# Nanobody variants against a Clostridium DUF1540 domain-containing protein

The nanobody covers a patch of short strands and flanking loops on a DUF1540 domain-containing protein from Clostridium. The surface mixes asparagines and acidic side chains with exposed aromatic rings, and a helix near the target's N terminus lies against the nanobody framework.

Target sequence: MALGLMNVEKQNVQVSLANNNMTGLMCSVTSCAFNKENKCCNNSICVGGKLASQSSNTYCSSFQEAKFLVSLNENGKNSVYIECEAENCIHNKDGECSAENIIISSENINEYNDTMCGSFEVSIIK

Starting nanobody: QVQLVETGGGLVQPGGSLRLSCTASGFWFHNFFMNWVRQAPGKGLEWLSRISPYGGYIKYADSVKGRFTISRDNAKNTLYLQMNSLQPDDTAVYFCARSTPFGEPNVEEFDSWGQGTQVTVSS

Modelled complex:
Amino acid sequence: MALGLMNVEKQNVQVSLANNNMTGLMCSVTSCAFNKENKCCNNSICVGGKLASQSSNTYCSSFQEAKFLVSLNENGKNSVYIECEAENCIHNKDGECSAENIIISSENINEYNDTMCGSFEVSIIK
Amino acid sequence: QVQLVETGGGLVQPGGSLRLSCTASGFWFHNFFMNWVRQAPGKGLEWLSRISPYGGYIKYADSVKGRFTISRDNAKNTLYLQMNSLQPDDTAVYFCARSTPFGEPNVEEFDSWGQGTQVTVSS
């Protein structure tokens, strides 16, 4: 079926701006099954930490231990779509990350599955 | 081989409710925006709703806002549409479709579609 054409009634769509929803990602969590040379192989991730007041209160919900066998036919991505629960972060716009770039790293080097968003910044305007 | 299979359609009386399901396979479901689209008899495609990969961003067309609820269960690779207060003009074939995590709804971005499930609202 040729479903490539859709008449989107009642939509005021700005389609060519897809890059506005993508964020550059560097991930130093090499214990993650999706990490390939400090890039993430996912097209999207979720950052948890709804009540976070600092980076260490956040985490990557997409993390999986490297012992999980994942087909790495996917390349590491330069940018990803990021959903973010951390409502206090200045980059959080309606649950989406608006930063140009973020870093996901380990909070504690002794806890191999411990993750955080190193780019979290507290909002000073409520 | 990407597959999307809709279920849950049927005949319902005006004012009634139905819950549609779309089961996905052949791809990382948690990497994609998912969409519901319908086509009423003799009409073009109408985009209804989309949900972000982890459910944090949801958008509805004005025609269904307040009556329809989109949700997903990534553990079951399943997308849902709860339809309440159905009216005869909701009669249509309902499709699920995946899109990339970028941008607003666009037919060129919907790269995989289900076969559709019929919903008929009549007395």
């Amino acid at each position: 079926m040729a479903l490539g054409l859709m008449n989107v009634e009642k939509q005021n769509v700005q389609v060519s701006l897809a890059n506005n929803n993508m964020t550059g990602l560097m991930c130093s969590v090499t214990s993650c099954a999706f990490n390939k040379e400090n890039k993430c192989c996912n097209n999207s991730i979720c950052v948890g930490g709804k009540l976070a007041s600092q980076s260490s209160n956040t985490y990557c919900s997409s993390f999986q231990e490297a012992k999980f066998l994942v087909s790495l036919n996917e390349n590491g991505k330069n940018s990803v779509y990021i959903e973010c629960e951390a409502e206090n972060c200045i980059h959080n716009k309606d649950g989406e990350c608006s930063a140009e770039n973020i870093i996901i790293s380990s909070e504690n080097i002794n806890e191999y599955n411990d993750t955080m968003c190193g780019s979290f910044e507290v909002s000073i305007i409520k | 081989q990407v597959q999307l299979v809709e279920t849950g359609g049927g005949l319902v009386q005006p004012g009634g409710s139905l819950r549609l399901s779309c089961t996905a396979s052949g791809f990382w479901f948690h990497n994609f925006f998912m969409n519901w689209v319908r086509q009423a008899p003799g009409k073009g495609l109408e985009w209804l709703s989309r949900i972000s990969p982890y459910g944090g961003y949801i958008k509805y067309a004005d025609s269904v806002k307040g009556r329809f609820t989109i949700s997903r269960d990534n553990a079951k690779n399943t997308l849902y549409l709860q339809m309440n207060s159905l009216q005869p003009d909701d009669t249509a074939v309902y499709f699920c479709a995946r899109s990339t995590p970028f941008g607003e709804p666009n037919v060129e971005e919907f790269d995989s579609w289900g076969q559709g499930t019929q919903v008929t609202v009549s007395s």

All structures and outcomes here come from computational prediction, not measurement, and real binding may differ. Residues are numbered sequentially along each chain, not by an antibody scheme.

At the start, CDR1 meets the target around F34, N42 and Y81, CDR2 gathers around target E83, and CDR3 reaches target M22 and Y81. Each mutant is made from the best design so far and compared with it.

## S52V

S52V in CDR2 weakens predicted binding. The binder's serine hydrogen-bonds to target E83 and rests against target Y81. Valine has no hydroxyl to offer the carboxylate, a likely cause, although the mutant cannot be placed reliably on the target.

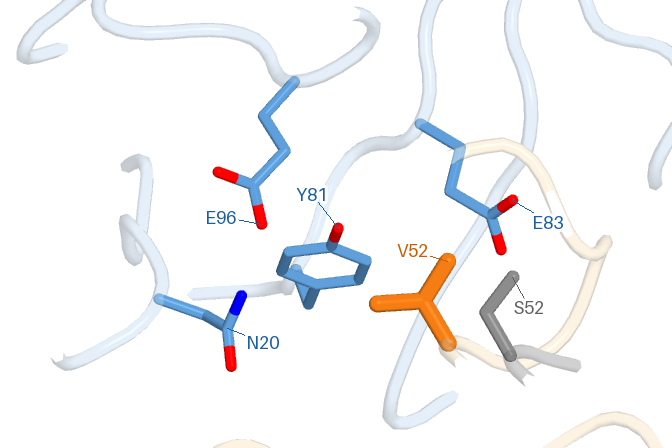
S52V near target N20, Y81, E83 and E96, with the old side chain in gray, the new one in orange and target residues in blue. Here and below, any dashes link polar atoms that lie close in one sampled model; a bond that most other predictions lack is treated as absent in the text.

## N31G

With N31G in CDR1, predicted binding is weaker. Binder N31 lies against target N42 and N43, hydrogen-bonding to the first and to the backbone of the second. The mutant's position is uncertain, but glycine lacks the amide that appears to suit this polar loop.

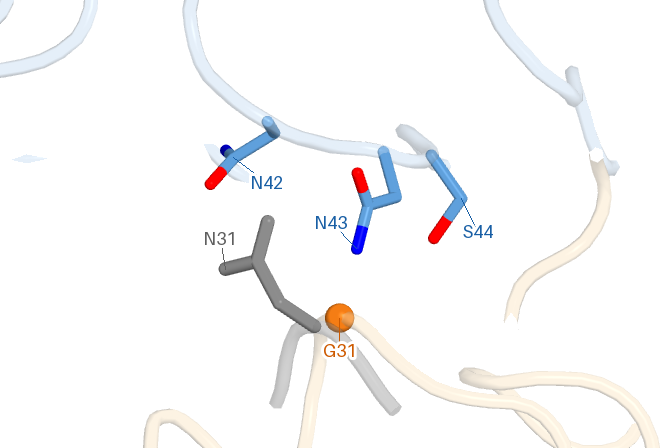
N31G beside target N42, N43 and S44.

## N31K

N31K makes predicted binding much weaker. Lysine can donate hydrogen bonds, but it is longer than asparagine and charged, so it probably cannot reproduce the close fit to target N42 and N43. No dependable model of the complex confirms this.

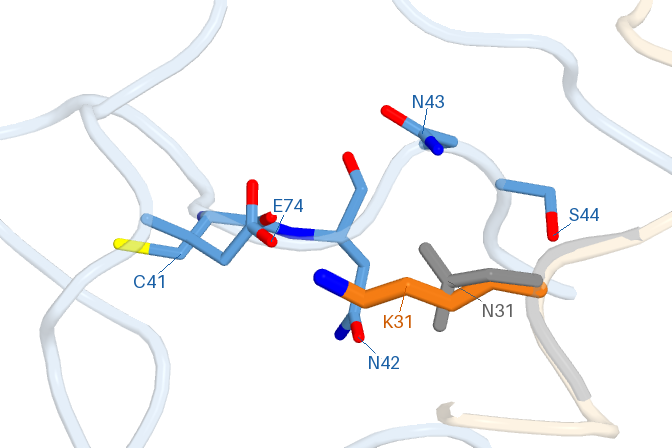
N31K laid onto the earlier design's pose, with target C41, N42, N43, S44 and E74.

## N31G/Y54F

The pair N31G/Y54F gives weaker predicted binding and no settled pose. In CDR2, Y54 sits on target I45, C46 and E83 and hydrogen-bonds to target S62. Phenylalanine keeps the ring but drops the hydroxyl. Since N31G is already unfavorable alone, the cost of losing that hydroxyl is unclear.

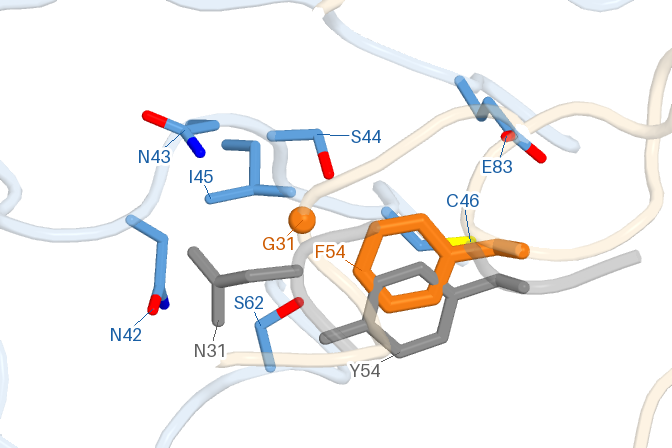
N31G/Y54F among target N42, N43, I45, C46, S62 and E83.

## F33I/P53W

Predicted binding is much weaker for F33I/P53W. Binder F33 in CDR1 and P53 in CDR2 both lean on target Y81, and the proline also touches target S44. Losing one aromatic ring and adding a bulky one in the CDR2 turn could each spoil this fit, but the mutant has no trustworthy pose and the swaps cannot be separated.

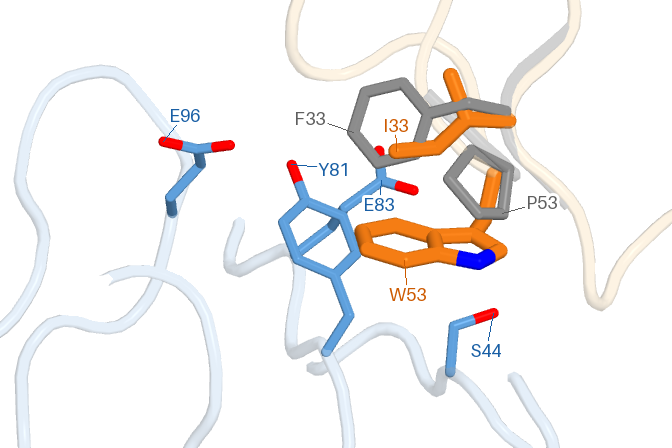
F33I/P53W laid onto the earlier design's pose, with target S44, Y81, E83 and E96.

## P101K

P101K in CDR3 leaves predicted binding about the same. The proline touches target Y81, whereas the lysine finds no lasting partner and the nanobody shifts. That contact seems dispensable in this design, but the swap is not carried forward.

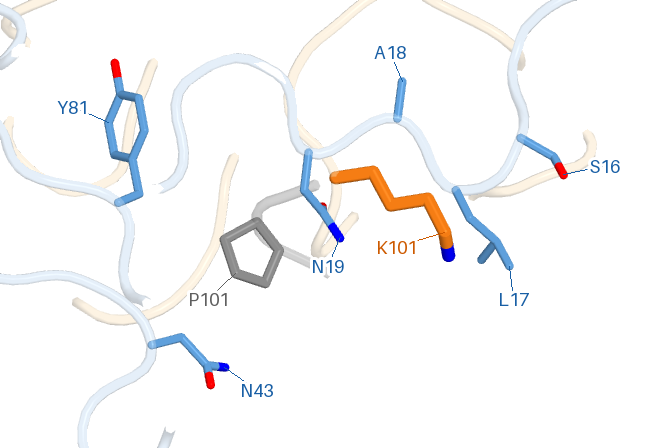
P101K with target L17, A18, N19, N43 and Y81.

## Y57K

Y57K in CDR2 strengthens predicted binding. The tyrosine simply rests against target E96. In a shifted pose, lysine keeps that contact and adds a salt bridge to target D94 and a hydrogen bond to its backbone. A positive charge plausibly suits this acidic loop, and the mutant becomes the best design so far.

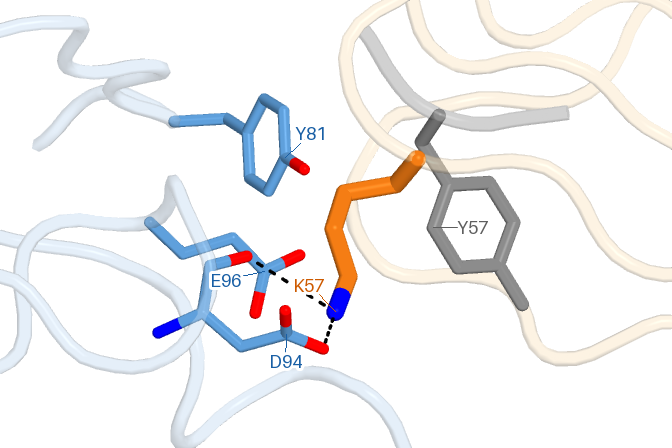
Y57K near target Y81, D94 and E96.

## S52M

Added to Y57K, S52M makes predicted binding much weaker. Methionine cannot replace the serine's hydrogen bond to target E83, and the complex is too uncertain to show new contacts. Together with S52V, this suggests that the position needs a small polar side chain.

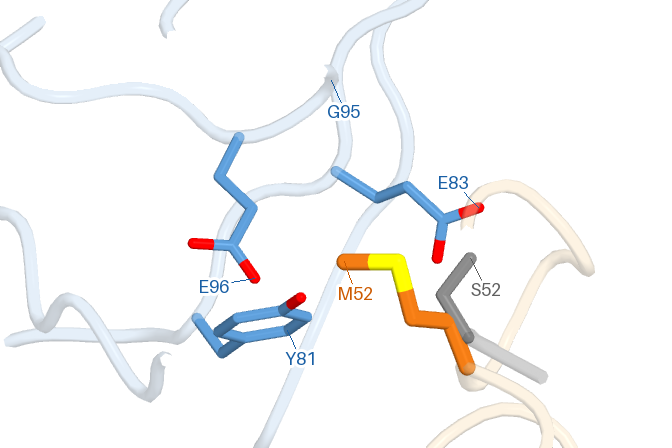
S52M with target Y81, E83, G95 and E96.

## P53N

Much weaker predicted binding follows from P53N. The binder's proline fits against target S44 and Y81, and its ring restricts the backbone. Asparagine is more polar and flexible, so it may loosen the turn facing target E83, though its placement is unresolved.

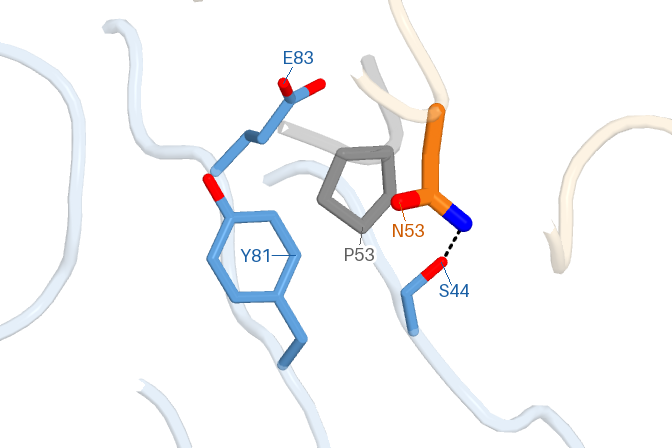
P53N beside target S44, Y81 and E83.

## F102E

With F102E in CDR3, predicted binding is much stronger. Both side chains touch target M22, so the local contacts do not explain the gain. The nanobody does shift, bringing its F33 against target N20 and letting the backbone of its P101 hydrogen-bond to the same residue. The benefit may come from this repositioning. The best design so far now carries Y57K/F102E.

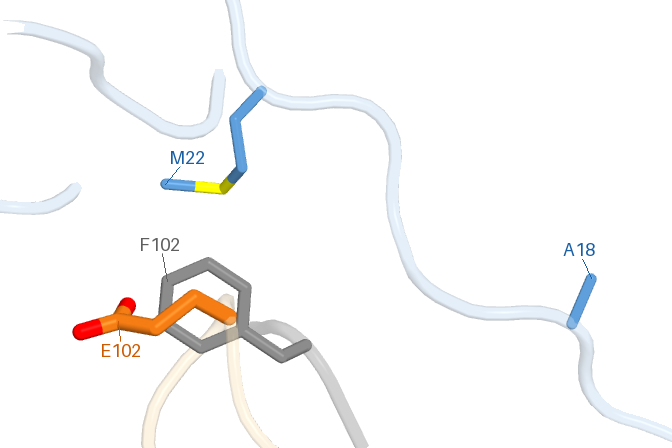
F102E near target A18 and M22.

## W28T/Y54I

W28T/Y54I greatly weakens predicted binding. Binder W28 in CDR1 spreads over target F34, C41 and E74, while binder Y54 covers target I45 and C46 and hydrogen-bonds to target S62. Smaller branched side chains probably cannot span these surfaces. No reliable pose emerges, and neither swap can be blamed alone.

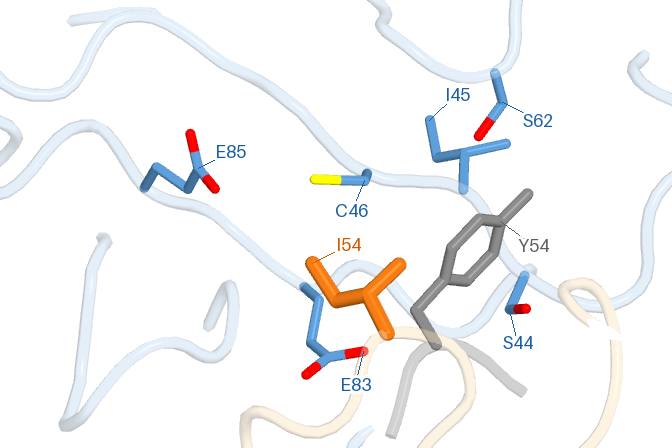
Y54I with target S44, I45, C46, S62, E83 and E85.

## P53A/K57L

For P53A/K57L, predicted binding is much weaker. Alanine gives up the proline's contacts with target S44 and Y81, though its backbone hydrogen-bonds to target E83. Leucine touches target E96, as the lysine does, and also reaches target Y81, but brings no charge to the acidic loop.

Elsewhere, binder Y54 gains contact with target S44, binder N31 loses a hydrogen bond to that residue's backbone, and binder P101 leaves target M22. Either swap, or both, could be responsible.

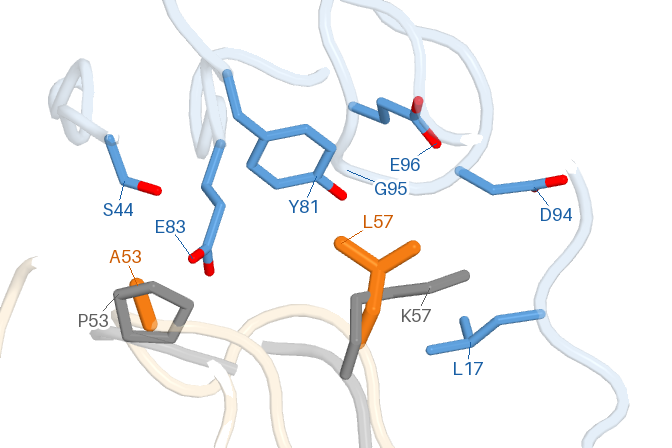
P53A/K57L among target S44, Y81, E83, D94 and E96.

## N31F

N31F leaves predicted binding much weaker. In the best design so far, binder N31 hydrogen-bonds to target N42 and to the backbone of target N43 and S44. A phenyl ring cannot do the same, and the mutant's pose is in doubt. Glycine, lysine and phenylalanine all fall short, pointing to a need for the compact amide.

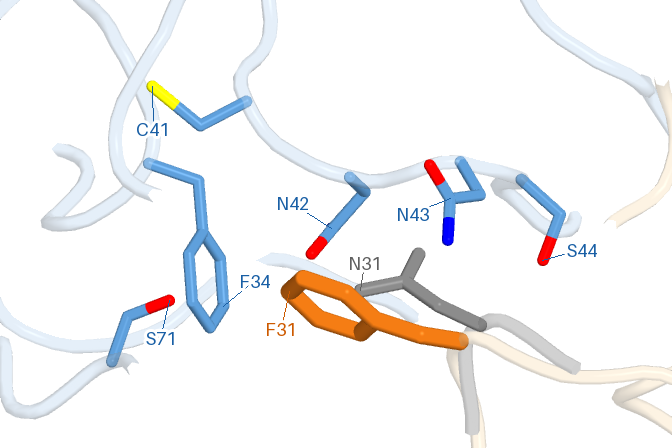
N31F with target F34, C41, N42, N43 and S44.

## W28I

Predicted binding weakens with W28I. Isoleucine keeps no steady hold on the patch of target F34, C41 and E74 that tryptophan covers, and binder N31 loses its hydrogen bond to the backbone of target S44. The broad indole probably helps seat CDR1.

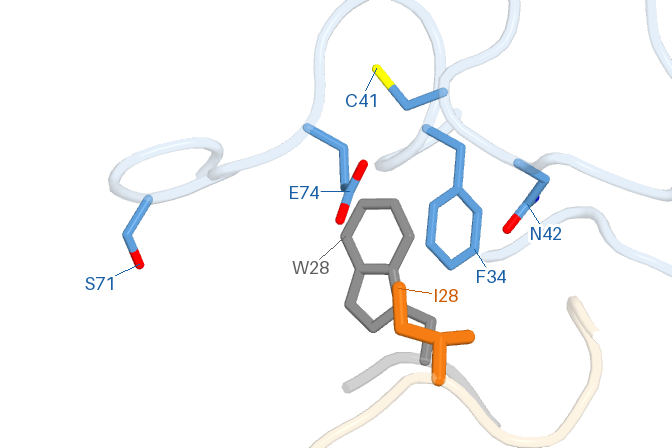
W28I near target F34, C41, N42, S71 and E74.

## W28I/P105D

Together, W28I/P105D make predicted binding much weaker. The isoleucine only grazes target F34. In CDR3, P105 lies on target V15 and L17, whereas aspartate just brushes target N19. The nanobody shifts and gains contacts with target V13 and L17, but loses CDR1 hydrogen bonds to target N42 and S44 and the contact between its P101 and target M22.

The drop exceeds that of W28I alone, suggesting an added cost from placing a charge against nonpolar side chains.

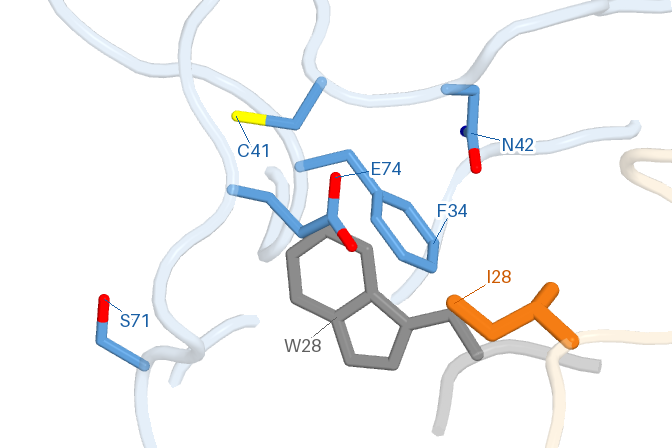
The W28I swap of this pair, with target F34, C41, N42, S71 and E74.

## G56S

Predicted binding is essentially unchanged by G56S in CDR2. Serine keeps the glycine's backbone hydrogen bond to target E83 and adds one from its side chain. That carboxylate already has several CDR2 partners, which may be why another brings little. Glycine is retained.

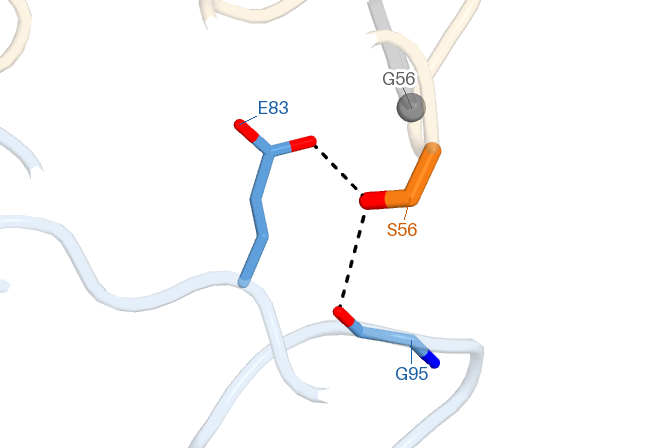
G56S beside target E83 and G95.

## H30N/E102Y

H30N/E102Y gives stronger predicted binding. In CDR1, the histidine's hydrogen bond to target N42 gives way to one from the asparagine's backbone to target S44. In CDR3, tyrosine keeps the glutamate's contact with target M22, reaches target N43 and hydrogen-bonds to the backbone of target S79.

Binder P105 and V107 gain contacts with target A18 and V13, respectively, while binder N31 loses its bond to the backbone of target S44. A ring with a polar tip plausibly suits binder position 102, but neither swap can take the credit alone. Both are kept.

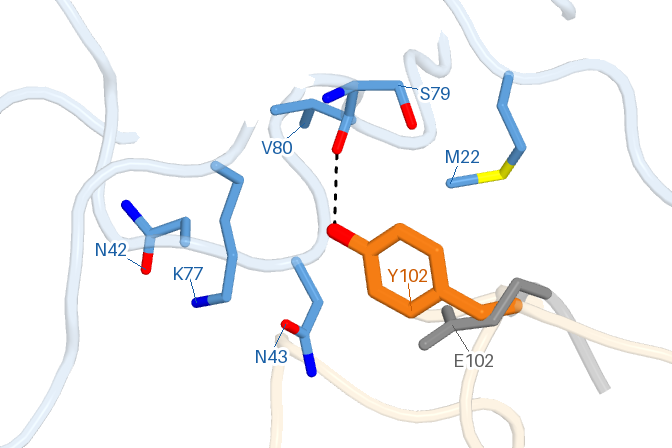
E102Y with target M22, N42, N43, K77, S79 and V80.

## The Y57K/F102Y/H30N design

The best design overall carries Y57K/F102Y/H30N. Its predicted binding is much stronger than that of the start, and its interface is modelled with confidence.

Final nanobody: QVQLVETGGGLVQPGGSLRLSCTASGFWFNNFFMNWVRQAPGKGLEWLSRISPYGGKIKYADSVKGRFTISRDNAKNTLYLQMNSLQPDDTAVYFCARSTPYGEPNVEEFDSWGQGTQVTVSS

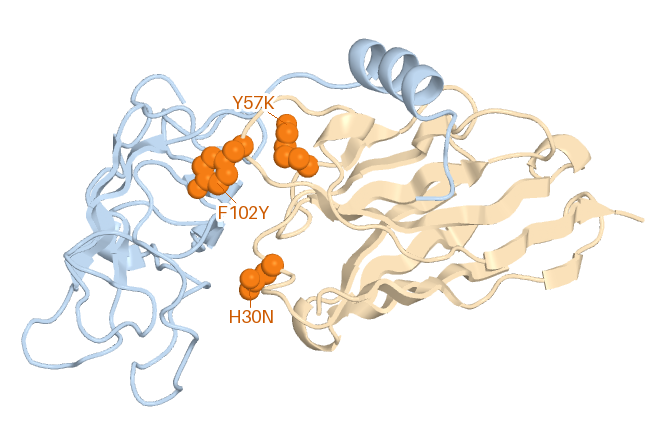
The whole final complex, with the target in pale blue, the binder in pale orange and the side chains that differ from the start as orange spheres.

## What this target wants from a binder

The predictions favor an interface anchored by CDR1 and CDR2. In CDR1, that means a broad aromatic at 28 over target F34 and C41, and asparagine at 31 against target N42 and N43. In CDR2, it means a small hydroxyl side chain at 52 facing target E83, proline at 53 against target Y81, and a positive charge at 57 beside target D94 and E96. Binder F33 and Y54 supply aromatic contacts, although neither is tested alone.

In CDR3, the favored designs carry a polar-tipped side chain at 102, either glutamate or, alongside binder N30, tyrosine. They also keep proline at 105 near target L17. Lysine at binder position 101 and serine at 56 make little difference where tried.

The predictions argue against nonpolar replacements at binder position 52, giving up the proline at 53 or the amide at 31, shrinking 28, and probably placing an acid at 105.